Two helices on the lysine-rich edge of a thioredoxin domain

The surface the binder covers is a greasy patch edged with positive charge. The target is a thioredoxin domain-containing protein from Mycoplasma, a family best known for redox chemistry. Strand residues I6, I9 and F11 supply much of the oily surface, with I122 from a helix and P51 from a loop. Lysines K7, K121, K123 and K124 sit around them.

Target sequence: MNKIKIKGIPFKLKGNPITKGEVLKFKAKGTNKKDFELESVKGTKVISIFPDINTSVCDRQTQEIARLANENKNITFISISMDTPETQSKWCAAHNIDNILIVSDEEYKEFADKTNIYITKIKKHARGFILLDENNIIQDMVLNEEIAKDPDFDLLNTWL

The binder is a 64-residue minibinder, and two of its helices touch the target. On helix 1, D5 forms a salt bridge with K123, D8 lies against K121, E11 pairs with K121, L12 rests on F11, and F19 covers G8 and I9. On helix 2, A33 and F36 sit over K7, F36 also reaches I6, L37 meets I9, F40 spans I6, P51, I122 and K124, and A41 touches I122.

Starting binder sequence: QNEDDEEDAEELMEAVRDFLQDDEVSPEEKIRALRFLLRFAGDVFDEEQLRAIRKAIRQLERAQ

Backbone model:
């Protein structure tokens, strides 16, 4: 299904989202403006996906991911959005967050292109989580039906 | 480009109009959704469309 809601207003994703069992590979930009490649990250990974880091839901989502990263050091947590590396860096500095990878899809758009977790008409990702094994094969995932609500933290916790 | 953006904005306006006609959604809920839409994605709309959305919000507020 490629539809989601924003405060109940229906929107379309770029296409049908990537699903369990598929291999995910993408390049993005880190907050230091250097290239990030998913393939270089080892071990189990959780990708936290949201539309705009400077909104309250994205703020809560990212802070909870940072908390879980401290409790689960065998898992690499990665937050991705269309925010620029500069915006993400400012957010990290303002919140003293340094224990998760925060990457920007703004320049290369490879995450949007390969996953379809992207609302084309407003140029922002949807909201959700993806669990990847060490080979970047999707083991589980969840996307919010409603973007303005918190993501499914209960499901996320079952992965840890 | 501008033409693609205008087509995207008009499709979004159509979705907004359909949402406003949904009697299962309260006026208060419609107001909150439209205000959120303006903050979250307002830059995709032209001035005429923004005026229409803001007018809808005012009409809903007066109906309460």
């Amino acid at each position: 299904m490629n539809k989601i809601k924003i405060k109940g207003i229906p929107f379309k994703l770029k296409g049908n989202p990537i699903t369990k069992g598929e291999v995910l590979k993408f390049k993005a930009k880190g907050t230091n403006k250097k290239d990030f490649e998913l393939e270089s990250v080892k071990g189990t990974k959780v990708i936290s996906i949201f539309p705009d880091i400077n909104t309250s839901v994205c703020d809560r989502q990212t802070q909870e991911i940072a908390r879980l990263a401290n409790e689960n050091k065998n898992i690499t947590f990665i937050s991705i959005s269309m925010d620029t590396p500069e915006t993400q860096s400012k957010w990290c500095a303002a919140h003293n967050i340094d224990n998760i990878l925060i990457v920007s899809d703004e320049e290369y758009k490879e995450f949007a292109d390969k996953t379809n977790i992207y609302i084309t008409k407003i140029k922002k990702h949807a909201r959700g989580f993806i669990l990847l094994d060490e080979n970047n094969i999707i083991q589980d995932m969840v996307l919010n039906e409603e973007i303005a609500k918190d993501p499914d933290f209960d499901l996320l916790n079952t992965w840890l | 480009q501008n033409e693609d953006d205008e087509e995207d904005a008009e499709e979004l306006m159509e979705a907004v109009r359909d949402f406003l006609q949904d009697d299962e959604v309260s006026p208060e809920e419609k107001i909150r959704a439209l205000r959120f839409l303006l903050r979250f994605a307002g830059d995709v709309f032209d001035e005429e469309q923004l005026r229409a959305i803001r007018k809808a919000i005012r009409q809903l507020e007066r109906a309460q």

Nothing here is tested at the bench: the structures, and every effect on binding, are a model's predictions. Each candidate is compared with the template, the best design so far, and replaces it only if predicted to bind better.

1. This candidate carries two mutations on helix 1, E to R at position 6 and D to F at position 8. Note on the pair: binding is predicted to go down, and the template stays. In the template, E6 has no steady target contact, while D8 lies against target K121. The model cannot settle where either new side chain sits. Both mutations remove negative charge near a lysine-rich surface, which may hurt, but the two effects cannot be separated.

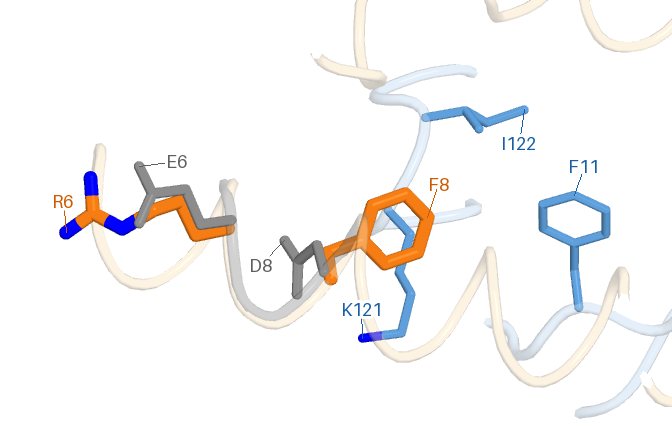
E to R at position 6 and D to F at position 8, laid onto the earlier pose: old side chains gray, new ones orange, and target residues F11, K121 and I122 blue. Dashes in these pictures mark polar contacts in a single prediction; the description keeps to bonds found in a majority of the models.

2. The mutation is F to E at position 36, on helix 2. The variant is predicted to bind less strongly, so the template is kept. F36 covers target residues I6 and K7; the model gives E36 no reliable placement. A likely reason is that a charged side chain is a poor replacement for an aromatic one beside oily I6, even with a lysine close by.

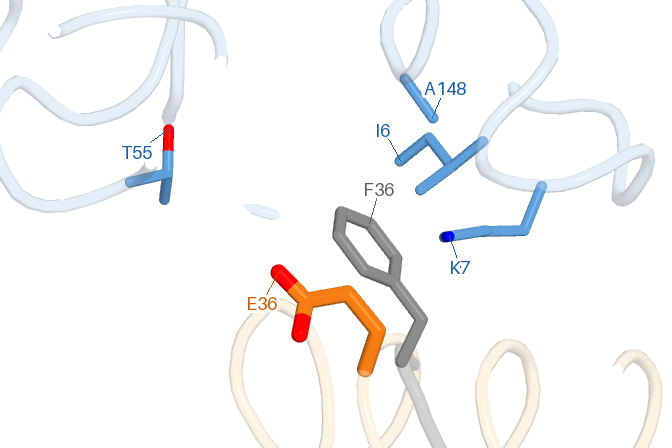
F to E at position 36, with target residues I6, K7, T55 and A148.

3. The mutation is D to E at position 4, near the start of helix 1. After it, the binder is expected to bind about as before, and the template does not change. Neither D4 nor E4 holds a steady contact with the target. The charge is also the same, so a small effect is unsurprising.

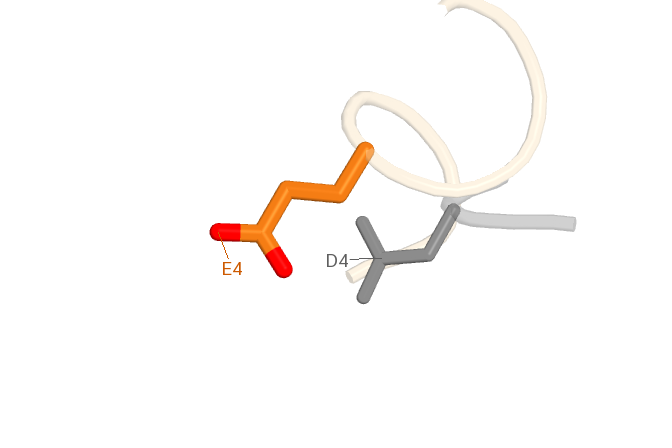
D to E at position 4, with the old binder laid onto the new pose; no target residue is close enough to be drawn.

4. The mutation is D to N at position 8, on helix 1. Note on this one: binding is predicted to stay about where it is, and the template remains. D8 touches target K121; N8 keeps that contact and adds T120. The negative charge is gone, but N is still small and polar, which may be enough beside a lysine.

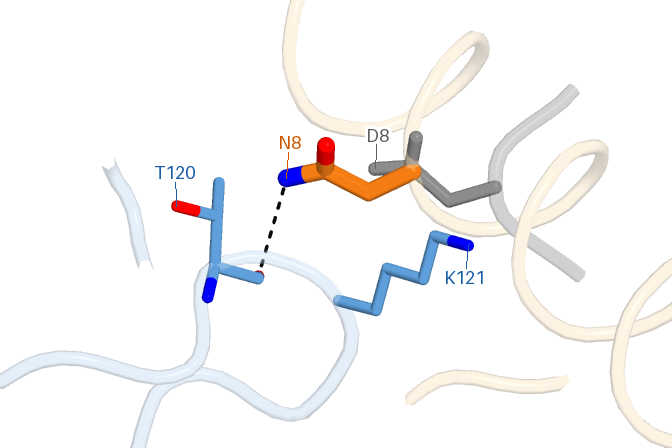
D to N at position 8, with target residues T120 and K121.

5. The mutation is D to E at position 5, on helix 1. The variant is predicted to bind about as strongly, and the template stays. D5 forms a salt bridge with target K123, whereas E5, one carbon longer, has no steady contact. The charge survives though the modelled bridge does not, which suggests that this bridge adds little to the predicted binding.

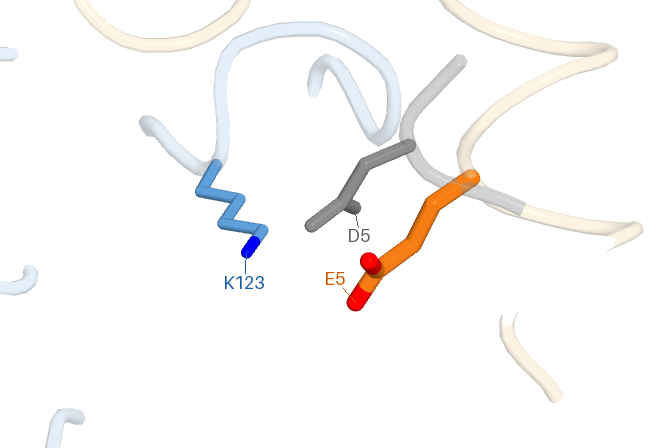
D to E at position 5, with target residue K123.

6. The mutation is A to L at position 15, on helix 1. After it, the binder is expected to bind more tightly, and L15 is carried forward in a new template. A15 only grazes target P10, while L15 rests against F11. On helix 2, A33 also picks up a contact with I9. The larger oily side chain probably covers more of the target's oily surface.

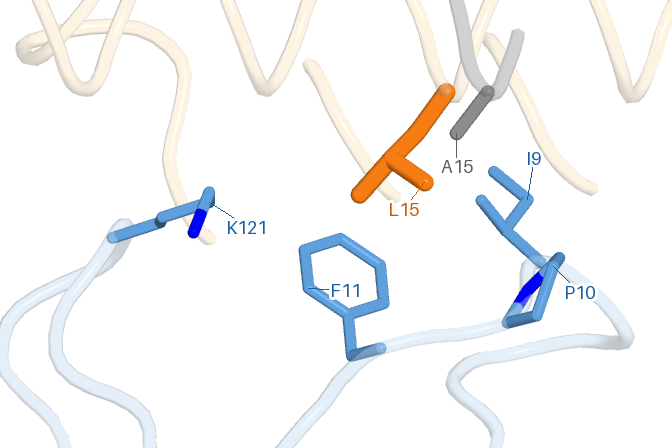
A to L at position 15, with target residues I9, P10, F11 and K121.

7. This candidate combines E to P at position 3 with L to I at position 12, both on helix 1. Note on the pair: binding is predicted to go up by a large margin, and both mutations enter the template. Position 3 has no steady target contact before or after. L12 touches target F11; I12 keeps F11 and adds K121. F40 also gains I147. I12 stays oily, as F11 seems to favor, but no candidate tests either mutation alone, so the credit stays shared.

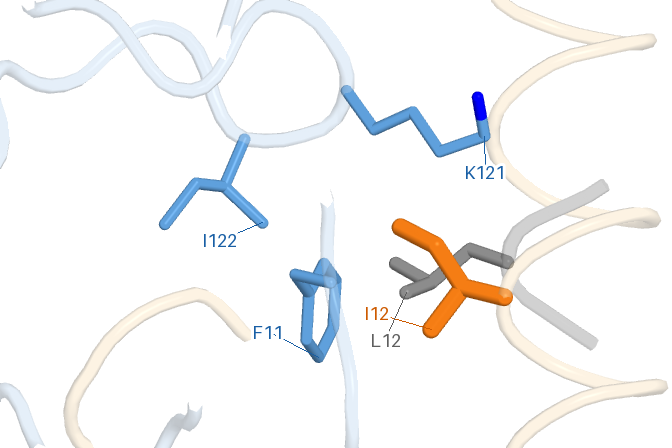
L to I at position 12, with target residues F11, K121 and I122.

8. The mutations are D to S at position 8 and F to Y at position 19, both on helix 1. The double variant is predicted to bind less strongly, and the template holds. S8 still meets target K121, as D8 does. F19 covers G8 and I9, but Y19 keeps only I9. The added hydroxyl may suit this oily spot poorly, though S8 could share the blame.

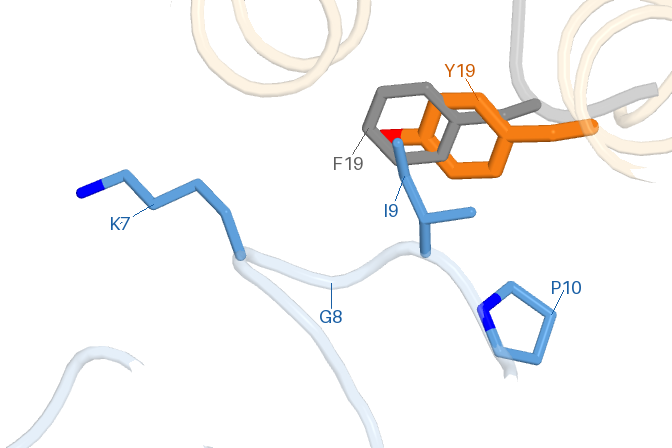
F to Y at position 19, with target residues K7, G8, I9 and P10.

9. The mutation is L to M at position 37, on helix 2. After it, the binder is expected to bind more loosely, and L37 is retained. L37 touches target I9, while M37 reaches I6, I9 and F11. More contacts accompany a weaker prediction, so the contacts do not explain this result.

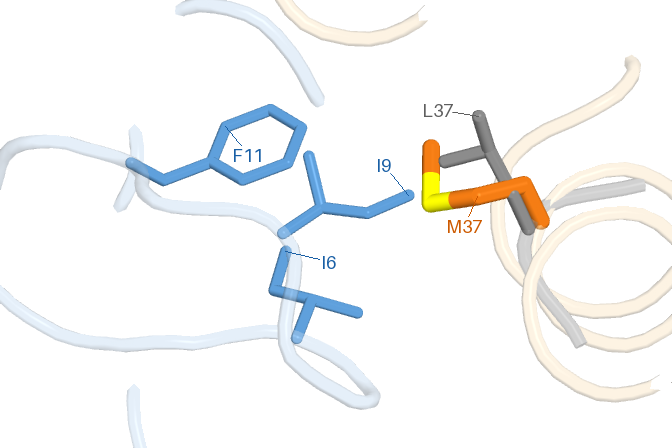
L to M at position 37, with target residues I6, I9 and F11.

10. The mutation is R to A at position 32, on helix 2. Note on this one: binding is predicted to go up, and A32 joins the template. Both R32 and A32 make only slight contact with target K7. Since R and K are both positive, removing R may relieve some repulsion.

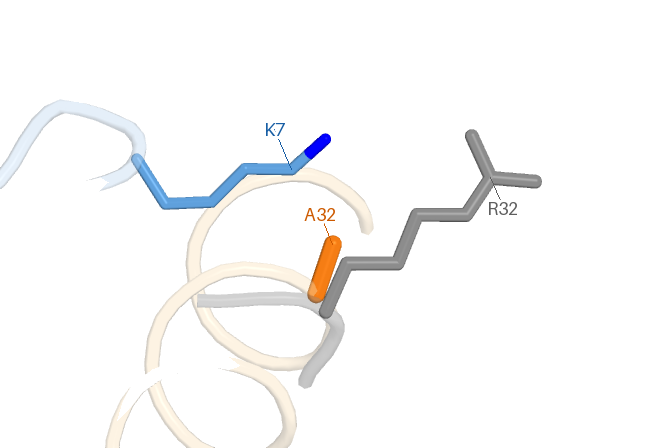
R to A at position 32, with target residue K7.

11. Two mutations arrive together: D to K at position 5, on helix 1, and F to K at position 36, on helix 2. The double variant is predicted to bind far less strongly, and the template is unchanged. D5 pairs with target K123, and F36 covers I6, K7 and A148. Neither new lysine has a dependable position. Both bring positive charge towards target lysines, a likely source of repulsion, but their shares cannot be divided.

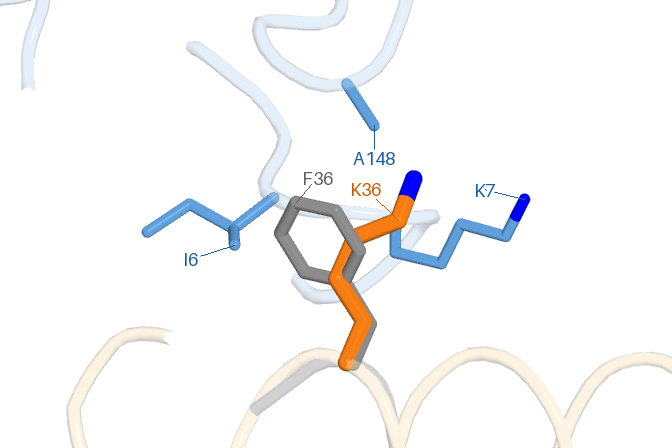
F to K at position 36, laid onto the earlier pose, with target residues I6, K7 and A148.

12. This candidate has E to R at position 11, on helix 1, and F to Y at position 36, on helix 2. After both, the binder is expected to bind much more loosely, and neither is kept. E11 forms a salt bridge with target K121, and F36 covers I6, K7 and A148. The model is unsure of both replacements. R11 reverses the charge facing a lysine, which probably hurts; what Y36 contributes is unclear.

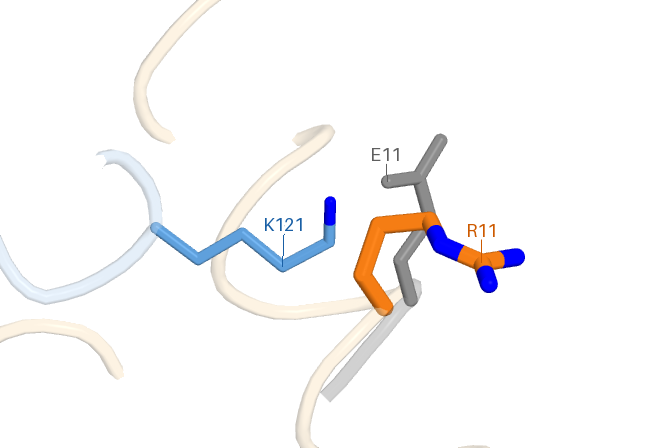
E to R at position 11, laid onto the earlier pose, with target residue K121.

13. The mutation is A to N at position 33, on helix 2. Note on this one: binding is predicted to drop sharply, and A33 stays in the template. A33 sits against target K7 and I9, but N33 has no trustworthy placement. A bigger, polar side chain probably fits badly where a small, apolar one lies against I9.

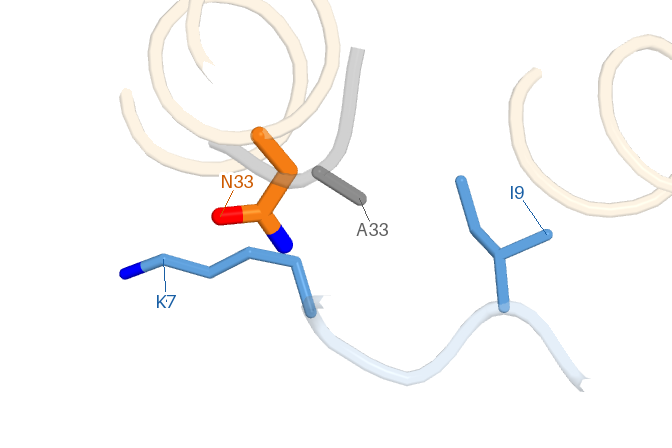
A to N at position 33, with target residues K7 and I9.

14. The mutation is L to E at position 15, on helix 1. The variant is predicted to bind far less strongly, and L15 remains. L15 touches target F11; E15 touches P10 instead, and L37 loses its contact with I9. A charged side chain is likely a poor match for this oily surface.

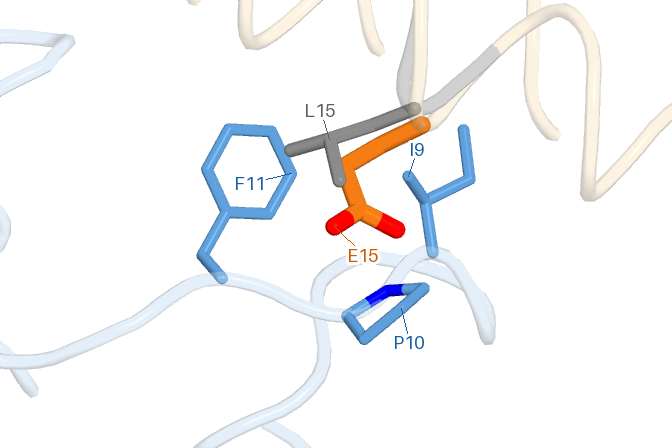
L to E at position 15, with target residues I9, P10 and F11.

15. The mutation is F to S at position 40, on helix 2. After it, the binder is expected to bind much more loosely, and F40 is kept. F40 spans target residues I6, P51, I122, K124 and I147, while S40 cannot be placed with confidence. S is small and polar, so it probably leaves much of this oily area uncovered.

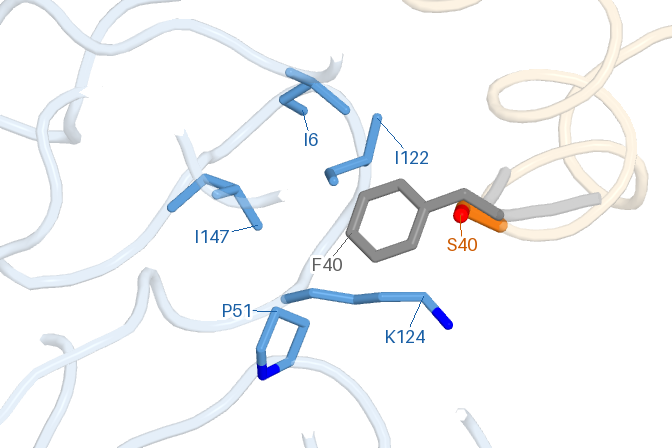
F to S at position 40, with target residues I6, P51, I122, K124 and I147.

16. The mutation is F to L at position 40, on helix 2. Note on this one: binding is predicted to go up, and L40 enters the template. L40 keeps target residues I6, P51, I122 and K124 but gives up I147. L is still oily, which fits the site, yet the contacts do not show why it should beat F.

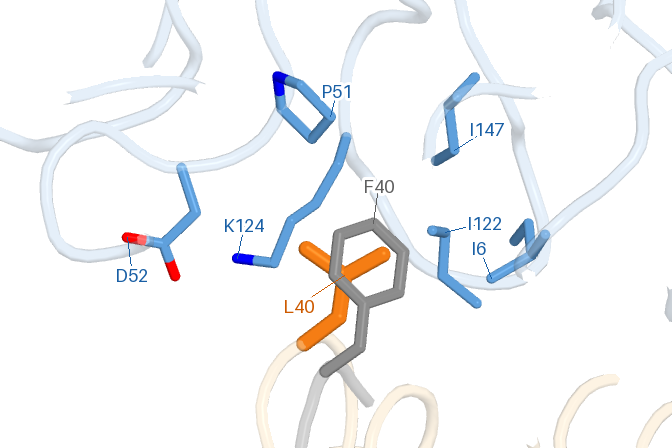
F to L at position 40, with target residues I6, P51, D52, I122, K124 and I147.

17. The mutation is D to F at position 8, on helix 1, this time alone. The variant is predicted to bind far less strongly, and D8 stays. D8 touches target K121; F8 touches both T120 and K121. The extra contact does not help, perhaps because a large oily side chain suits a lysine less well than a small polar one.

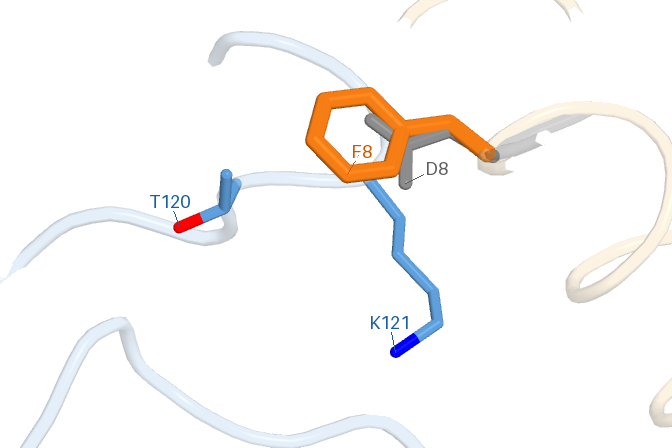
D to F at position 8, with target residues T120 and K121.

18. The mutations are D to F at position 8, on helix 1, and D to H at position 43, on helix 2. After both, the binder is expected to bind much more loosely, and the template holds. F8 again touches target T120 and K121. D43 has no steady contact, while the H43 side chain hydrogen-bonds to the backbone of I122. L37 gains F11, and F19 loses G8. The new hydrogen bond does not offset the predicted loss, which F8 probably drives, since it does similar harm alone.

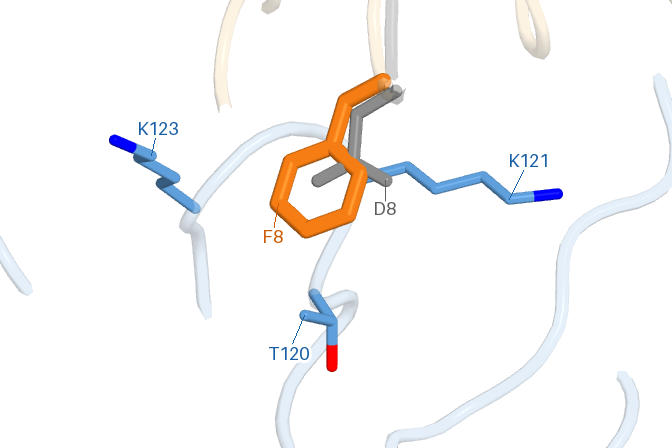
D to F at position 8, in the candidate that also carries D to H at position 43, with target residues T120, K121 and K123.

19. The mutation is L to V at position 37, on helix 2. Note on this one: binding is predicted to fall steeply, and L37 stays. L37 rests on target I9, which V37 only grazes. D8 gains a salt bridge with K121, while L40 loses K124. The shorter V probably leaves I9 less well covered, and the new bridge does not make up for it.

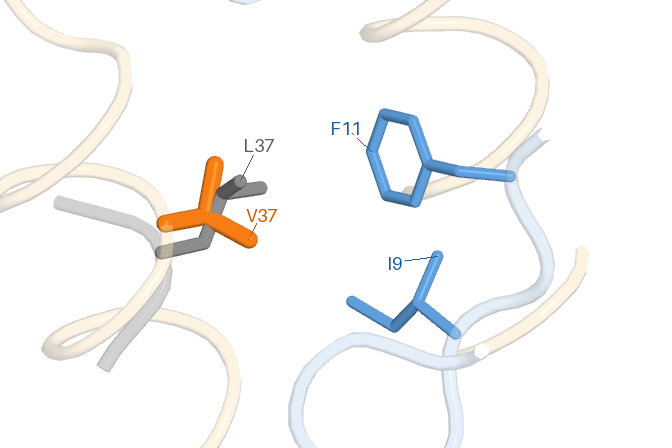
L to V at position 37, with target residues I9 and F11.

The best design overall is the template from candidate 16. It differs from the start by P3, I12, L15, A32 and L40, and its predicted binding is far better.

Final binder sequence: QNPDDEEDAEEIMELVRDFLQDDEVSPEEKIAALRFLLRLAGDVFDEEQLRAIRKAIRQLERAQ

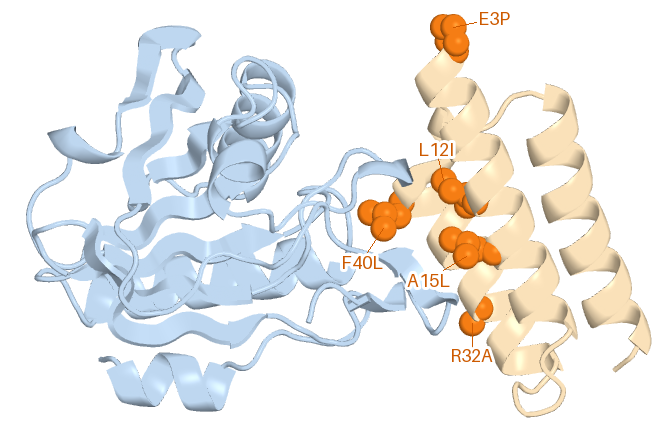
The whole final complex, with the target pale blue, the binder pale orange, and the side chains that differ from the start shown as orange spheres.

What this target wants, as far as the predictions go, is an oily center with negative charge towards the lysines. On helix 1, they favor L at position 15 against F11, where A is weaker and E much weaker. I at position 12 also looks good, though it was tried only alongside P3. F19 is worth keeping, with some doubt, because Y was tried only together with S8.

On helix 2, position 40 favors a large oily side chain, L over F, and S does badly. Position 37 favors L over both M and V, so being oily is not enough there. Position 33 favors small A over N. F36 looks important: E alone weakens the predicted binding, while K and Y appear only in pairs that do much worse. At position 32, A is favored over R near K7.

Facing the lysines, D or N at position 8 is predicted to serve equally well, and F is best avoided. E11 is a sensible choice against K121, although R11 was tried only with Y36. At position 5, D and E are expected to perform alike, so the salt bridge to K123 seems dispensable; K there is suspect but was never tried alone. Above all, the predictions advise against polar or charged side chains in the oily center, and they show that an added contact does not by itself mean tighter predicted binding.